# Fitting a nanobody to the helical surface of a PadR regulator

How does a binder grip a surface that mixes greasy side chains with acidic ones? The helical site on this target, a transcription regulator PadR N-terminal domain-containing protein, poses that problem: covering hydrocarbon is generally favorable, but taking water away from a carboxylate has a cost. All structures and binding effects here come from computation rather than measurement.

The target sequence: MNVQFKKGVLELVVLEEIKKTDQYGYELSQNIGKHLSIADGTLYPMLRRLVKEGVLETYSGKESSGPARKYYKITDSGKIHLEALKVEWRELVSAVERLISEKEG

The starting nanobody (VHH): EVQLQESGGGLVQAGGSLRLSCAASGRISRSFIMGWFRQAPGKEREFVAEILLATGRTYYADSVKGRFTISRDNAKNTVYLQMNSLKPEDTAVYYCAARRPFFGGYSYWGQGTQVTVSS

A model of the two together, with the target as the first chain:
Amino acid sequence: MNVQFKKGVLELVVLEEIKKTDQYGYELSQNIGKHLSIADGTLYPMLRRLVKEGVLETYSGKESSGPARKYYKITDSGKIHLEALKVEWRELVSAVERLISEKEG
Amino acid sequence: EVQLQESGGGLVQAGGSLRLSCAASGRISRSFIMGWFRQAPGKEREFVAEILLATGRTYYADSVKGRFTISRDNAKNTVYLQMNSLKPEDTAVYYCAARRPFFGGYSYWGQGTQVTVSS
Repeated sequence: MNVQFKKGVLELVVLEEIKKTDQYGYELSQNIGKHLSIADGTLYPMLRRLVKEGVLETYSGKESSGPARKYYKITDSGKIHLEALKVEWRELVSAVERLISEKEG
Repeated sequence: EVQLQESGGGLVQAGGSLRLSCAASGRISRSFIMGWFRQAPGKEREFVAEILLATGRTYYADSVKGRFTISRDNAKNTVYLQMNSLKPEDTAVYYCAARRPFFGGYSYWGQGTQVTVSS
């Protein structure tokens, strides 16, 4: 499997979750875990890279109490990146589904 | 393999307008993001604007927001940069670029077109 393709699929899922709501790492890990298995050893390096690339930004959690938490937020550039990932994903799914359906006929 | 060819650069007075074109050929698809970058003499190349070919959604650098508009014509595989209210500080070589999001950052680049804004 192409390493870049696998990376893009995982990025799509991560970015979609963060777009729904800004999240810190543990919370994000739990929410993604409802849909598919992803190891922390894969997730946190991806988050660091996405921040470095300007797809995500971070901020410290507010007030309340306890230690500040690092929240991840999708940037405007990141939203374009996510839309492009969705376009590629939908095109792939459509092609695969067409081939699968041809076997039934 | 994607090939990019810019056109439309030139000399213009401050306050004027120019429209740059970037024709893309090769294995380009709707999932590509195309953009414009610029580089003034002695400075680093900087991002200007980008557009997702599939949807037309755009993103701009703060320095050009409100003055520049990126657009696309998918039938011609061409992206445009409409530059209005030009300032001397917009003087640079403008580069068209393209990227596929699954495959990282901008990998395809044009040769550049010179834009010179006189005071």

Numbering runs sequentially along each chain and follows no antibody scheme. Every substitution is in the nanobody, and each mutant is made from the parent, the best design so far.

## CDR2 and CDR3 along the target helix

What happens to binding with L to G at position 52 and R to K at position 57? Predicted binding is impaired. In the parent's CDR2, L52 rests against target E83 and A84, while R57 lies on target I80 and forms a salt bridge with E83. The mutant cannot be placed reliably. Lysine keeps the charge and glycine removes a side chain, but their effects cannot be separated.

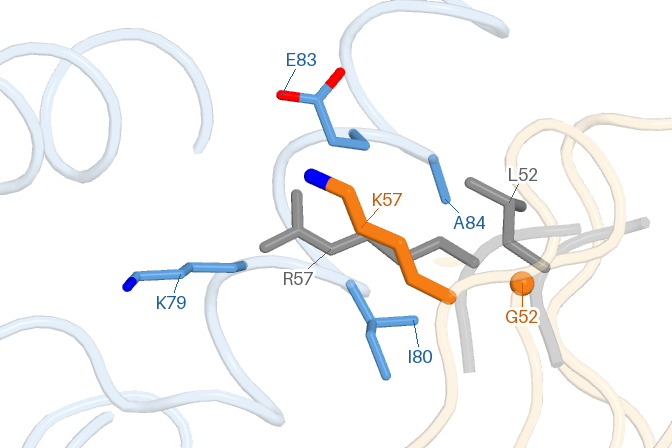
R to K at position 57 and L to G at position 52, with old side chains gray, new ones orange, and target K79, I80, E83 and A84 blue. Only one of the repeated predictions is pictured each time, with dashes for its possible hydrogen bonds; the text counts only contacts that most of the models share.

P to G at position 101: keep or toss? Toss; modelled binding worsens. This CDR3 proline sits against target H81, A84 and L85, and the mutant has no dependable pose. Glycine probably both removes that packing and loosens the loop.

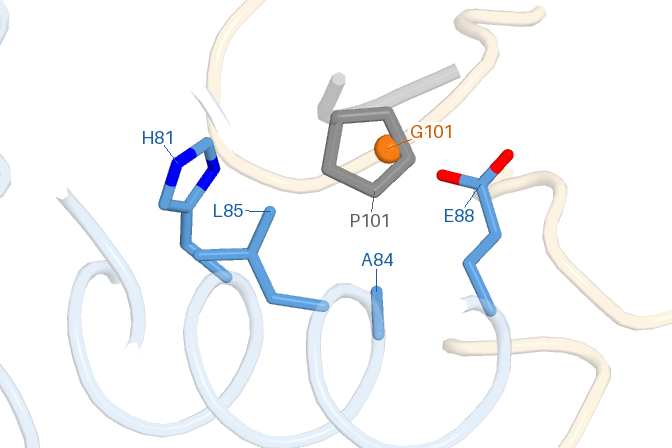
P to G at position 101, overlaid on the parent's pose beside target H81, A84, L85 and E88.

Does L to N at position 52 cost affinity? Yes, a loss is predicted. The mutant's placement is uncertain, but a polar amide may be a poor replacement for leucine's hydrocarbon against target E83 and A84.

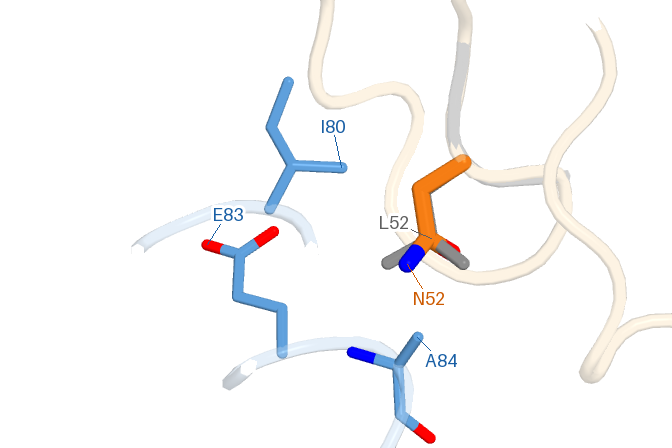
L to N at position 52, overlaid on the parent's pose beside target I80, E83 and A84.

Does R to N at position 100 make a stronger binder than the parent? Yes, it is predicted to be far stronger, and it becomes the parent. This CDR3 residue trades its salt bridge with target E88 for a hydrogen bond, and the nanobody's S31 gains a hydrogen bond to the same glutamate. A compact amide may fit here better than a long arginine, despite giving up the charge attraction.

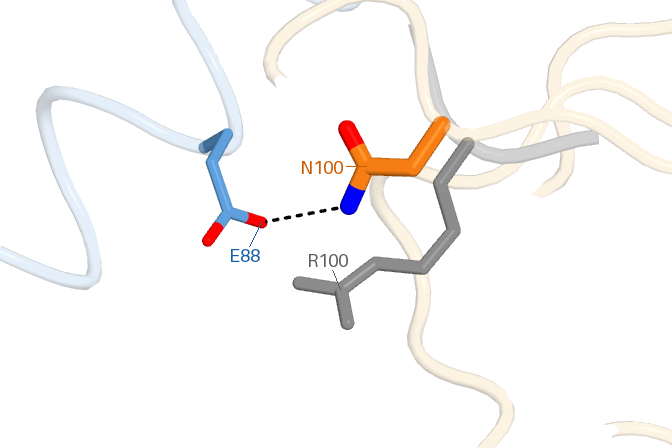
R to N at position 100, beside target E88.

## The aromatic side chains

How does binding respond to Y to H at position 59 with F to H at position 102? Computed binding is about unchanged, so the parent stays. In CDR2, H59 keeps tyrosine's contacts with target D76, S77 and I80. In CDR3, F102 touches target F5, G8, V9, L85, E88 and W89, whereas H102 keeps only E88, adding a hydrogen bond to it. The nanobody's N100 loses its hydrogen bond, but gains elsewhere may compensate: E50 meets target I80, T55 meets target E83, and the P101 backbone bonds to target H81.

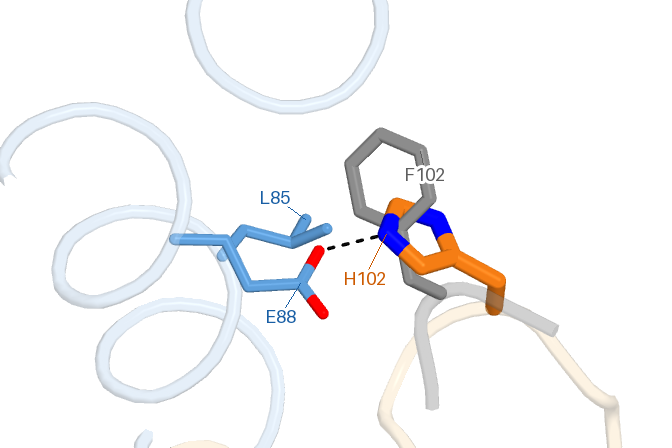
F to H at position 102 beside target L85 and E88, with the parent overlaid on the mutant's pose.

F to Y at position 103: keep or toss? Keep; predicted binding improves, making this the parent. The CDR3 ring still touches target Q4 and E88, leaves target F5, and gains a hydrogen bond to E88. The nanobody's P101 backbone also bonds to target K7. Tyrosine plausibly suits this spot by offering the carboxylate a hydroxyl while remaining aromatic.

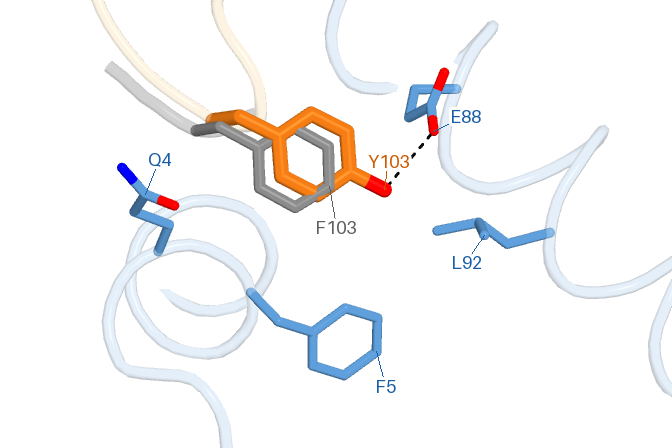
F to Y at position 103, with target Q4, F5, E88 and L92.

## Where CDR1 and CDR2 meet the helix

Does S to L at position 31 lose affinity? Yes, the computed loss is large. S31 in CDR1 lies against target V87 and E88 and hydrogen-bonds to the latter. No reliable pose emerges with leucine, which may be too bulky for so close an approach.

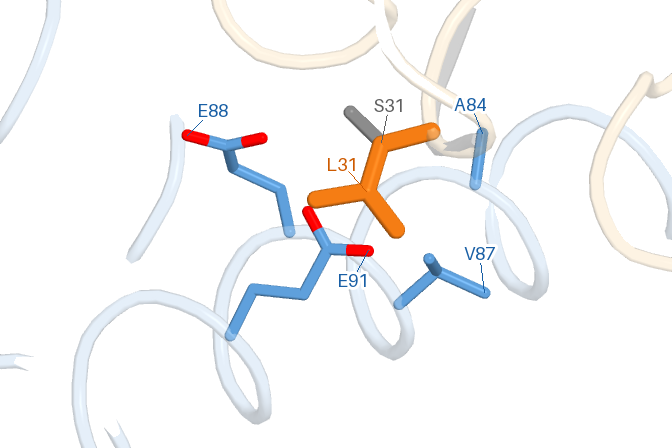
S to L at position 31, overlaid on the parent's pose beside target A84, V87, E88 and E91.

Is the mutant with L to E at position 52 stronger than the parent? No, it is predicted to be far weaker. Its pose is unresolved, but a carboxylate at leucine's spot beside target E83 and A84 would probably be repelled by E83.

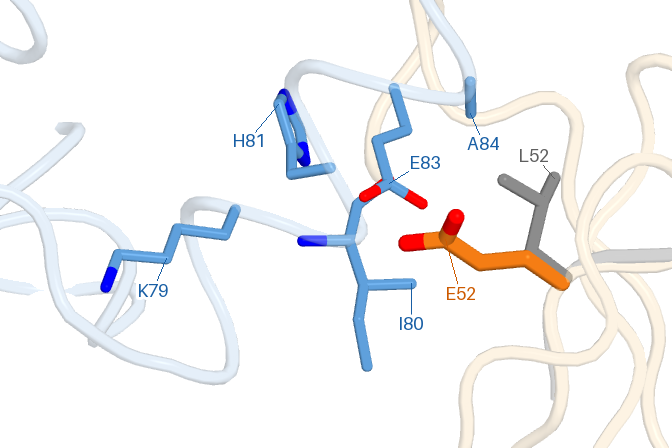
L to E at position 52, overlaid on the parent's pose beside target K79, I80, H81, E83 and A84.

What does S to W at position 31 do to binding? It greatly impairs modelled binding. Tryptophan keeps serine's contacts, including the hydrogen bond, and also reaches target E91. However, the nanobody's P101 and F102 lose their backbone hydrogen bonds to target K7 and G8, and F102 leaves target W89. Accommodating the large ring seems to disturb CDR3, outweighing the contacts gained.

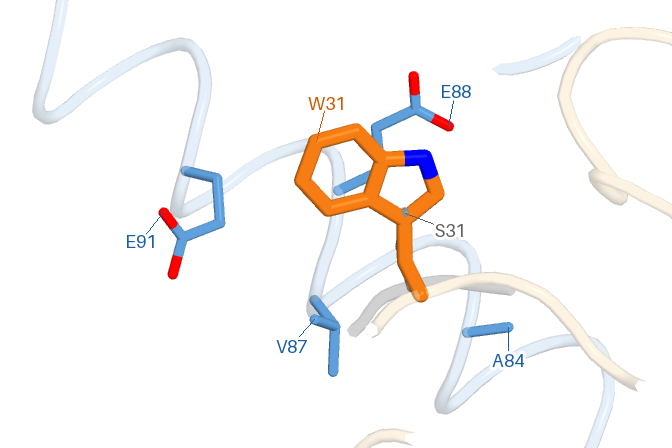
S to W at position 31, with target A84, V87, E88 and E91.

L to I at position 52: keep or toss? Toss; predicted binding worsens sharply. Isoleucine matches leucine in size and greasiness but branches nearer the backbone, so the fit against target E83 and A84 may depend on shape. There is no trustworthy pose to confirm this.

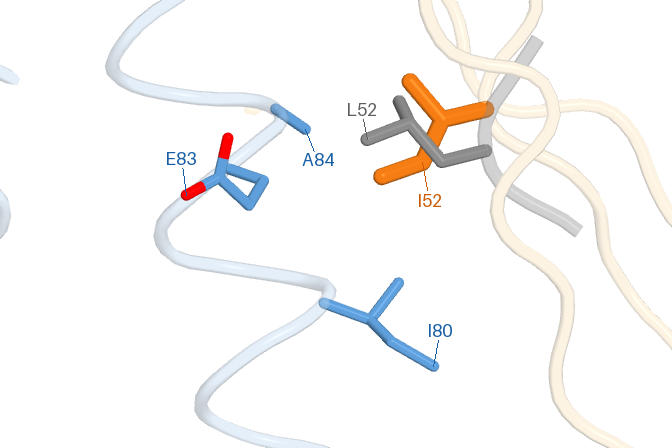
L to I at position 52, with target I80, E83 and A84.

Is affinity lost with S to G at position 31 and A to G at position 54? Yes, predicted affinity falls steeply, and the mutant's position is unclear. Both original side chains touch target V87, and S31 also bonds to target E88. Glycines may leave that surface uncovered and make CDR1 and CDR2 floppier, though neither substitution can be blamed alone.

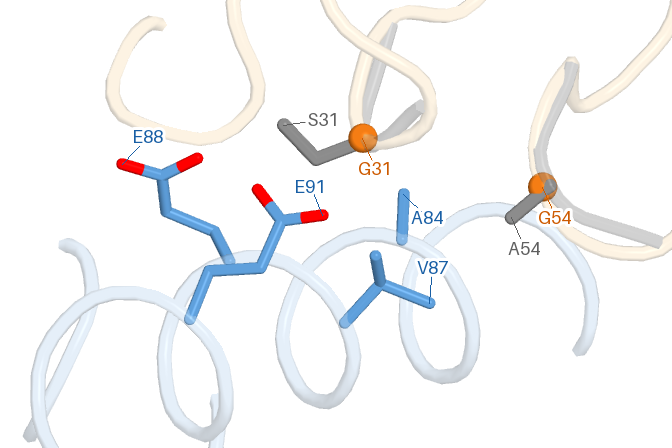
S to G at position 31 and A to G at position 54, overlaid on the parent's pose beside target A84, V87, E88 and E91.

Do S to A at position 31 and R to S at position 57 give a stronger binder? Yes, it is computed to be stronger and becomes the parent. A31 stays against target V87 and E88 without serine's hydrogen bond. S57 still touches target I80 and replaces the salt bridge to target E83 with a hydrogen bond, while the nanobody's Y59 loses touch with I80. Either substitution could drive the gain, but neither the old hydrogen bond nor the salt bridge appears essential.

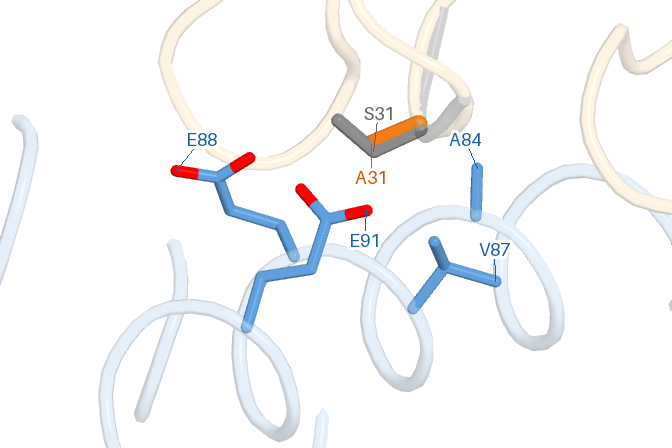
S to A at position 31, with target A84, V87, E88 and E91.

## The hydrophobic patch and the surrounding loops

How does binding fare with R to F at position 30 and F to Y at position 102? Predicted binding is severely impaired. Either residue at CDR1 position 30 only grazes target V87 and E91. Y102 hydrogen-bonds to the backbone of target L85 but loses phenylalanine's contacts with target W89 and L92, and the neighboring Y103 lets go of target E88. The added hydroxyl may shift the ring, although position 30 could also contribute.

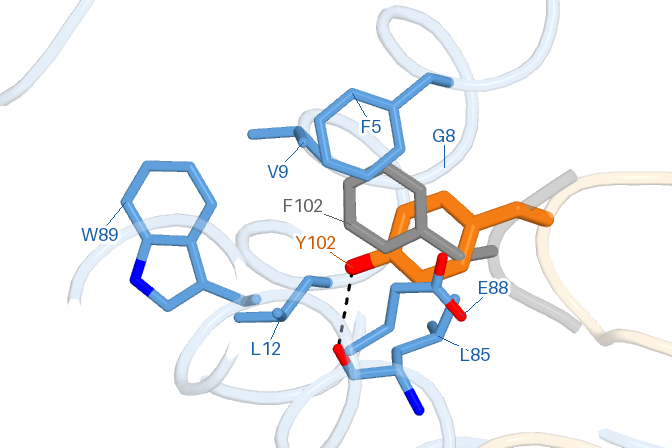
F to Y at position 102, with target F5, G8, V9, L12, L85, E88 and W89.

L to F at position 52 with N to I at position 100: keep or toss? Toss; computed binding is much worse, with no convincing pose. Phenylalanine may crowd target E83 and A84 where leucine fits, and isoleucine's side chain cannot reproduce asparagine's hydrogen bond to target E88. Either or both could be responsible.

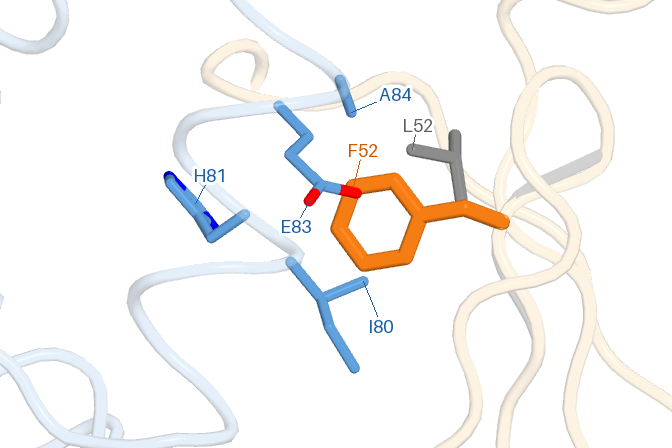
L to F at position 52, overlaid on the parent's pose beside target I80, H81, E83 and A84.

Does A to L at position 31 cost affinity? Yes, a large loss is predicted, and the pose is uncertain. A31 touches target V87 and E88 with no hydrogen bond to lose, which strengthens the inference that leucine's problem here is bulk.

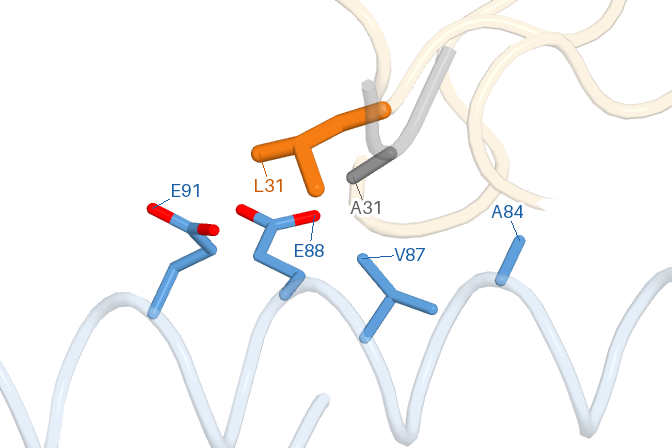
A to L at position 31, with target A84, V87, E88 and E91.

Is the mutant with R to V at position 99 and F to L at position 102 a stronger binder? No, it is modelled as far weaker and cannot be positioned with confidence. Valine's side chain cannot supply R99's hydrogen bond to target H81, and leucine offers less surface than F102 to the patch around target V9, L85 and W89. Each CDR3 substitution's share is unknown.

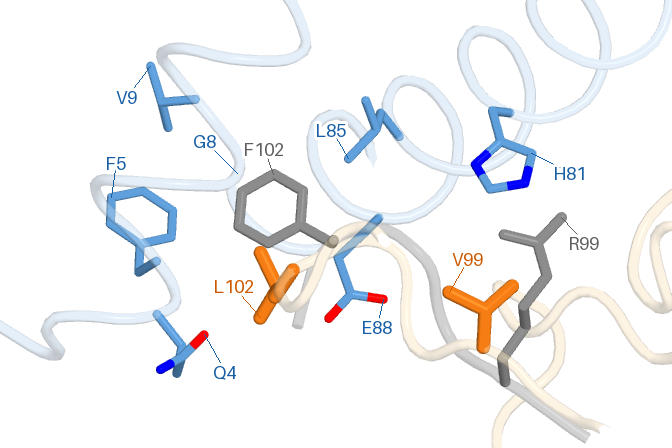
F to L at position 102 and R to V at position 99, with target Q4, F5, G8, V9, H81, L85 and E88.

What is the effect of Y to K at position 59? Predicted binding is impaired. Tyrosine lies across target D76 and S77, whereas lysine touches only S77 and forms no salt bridge with D76. A ring may matter more than charge here, consistent with histidine preserving these contacts earlier.

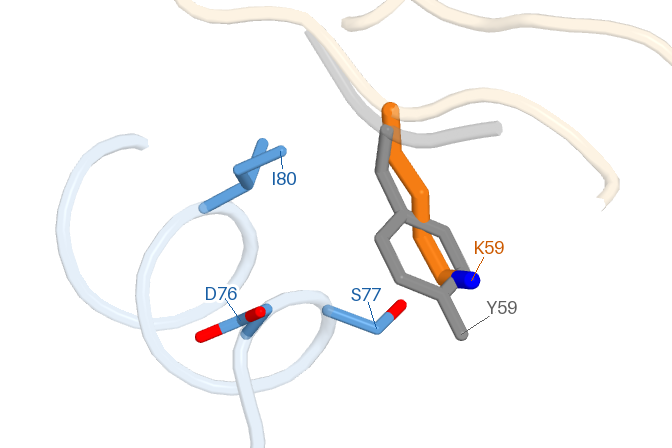
Y to K at position 59, with target D76, S77 and I80.

F to H at position 102, on its own: keep or toss? Toss; modelled binding worsens greatly. Histidine hydrogen-bonds to target E88 but abandons target F5, G8, V9, L85, W89 and L92, and the nanobody's N100 loses its bond to E88. Lost hydrophobic packing is the likely cost. This substitution is tolerated in an earlier parent alongside H59, so its effect appears to depend on the surrounding sequence.

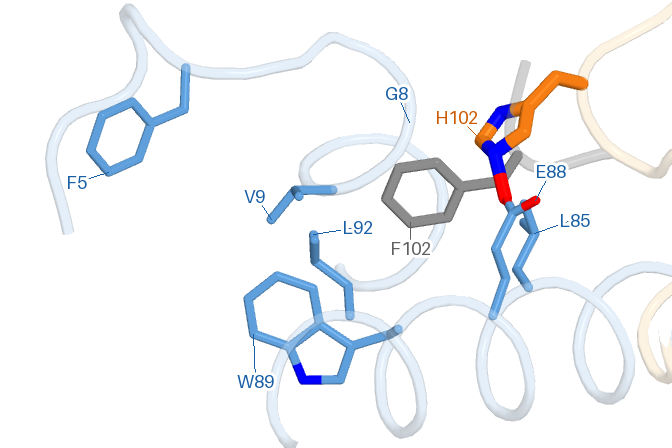
F to H at position 102, with target F5, G8, V9, L85, E88, W89 and L92.

Does G to W at position 104 lose affinity? Yes, computed affinity drops sharply. This CDR3 glycine only brushes target K7, while tryptophan reaches target Q4 and R49, and the nanobody's S57 slips off target I80. These contacts do not explain so large a loss; the loop may need glycine's backbone freedom.

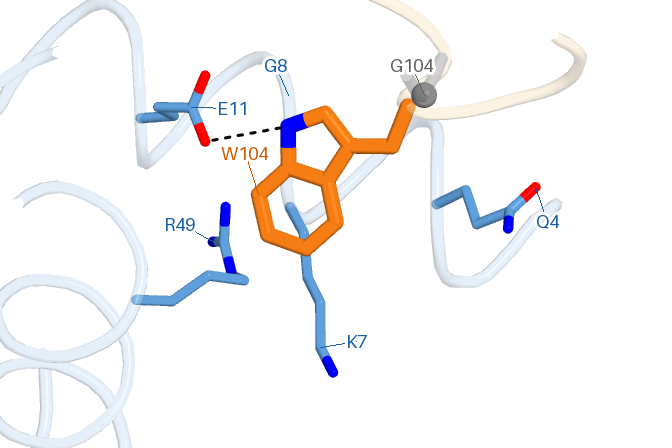
G to W at position 104, with target Q4, K7, G8, E11 and R49.

## The whole interface

The best design carries S to A at position 31, R to S at position 57, R to N at position 100 and F to Y at position 103. It is predicted to bind far better than the starting nanobody, with a confidently modelled interface.

Its sequence: EVQLQESGGGLVQAGGSLRLSCAASGRISRAFIMGWFRQAPGKEREFVAEILLATGSTYYADSVKGRFTISRDNAKNTVYLQMNSLKPEDTAVYYCAARNPFYGGYSYWGQGTQVTVSS

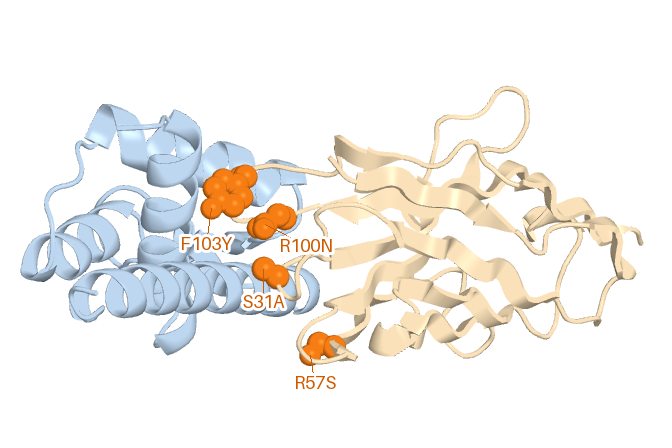
The final complex, with the target pale blue, the nanobody pale orange, and side chains that differ from the start as orange spheres.

What does this target want from a binder? The predictions favor a hydrophobic anchor, F102, against target F5, G8, V9, L85, W89 and L92, supported by P101 and L52 around target A84. They favor neutral hydrogen-bond donors at the target's glutamates: N100 and Y103 for E88, and T55 and S57 for E83, although the latter pair is not tested individually. Position 31 does best with a small side chain, alanine or serine, and position 59 with a ring over target D76 and S77.

The predictions argue against bulk at positions 31 and 104, glycine in place of packing side chains, and every tested replacement for L52, even isoleucine. No mutant that replaces F102 improves on its parent, including those that gain a hydrogen bond there.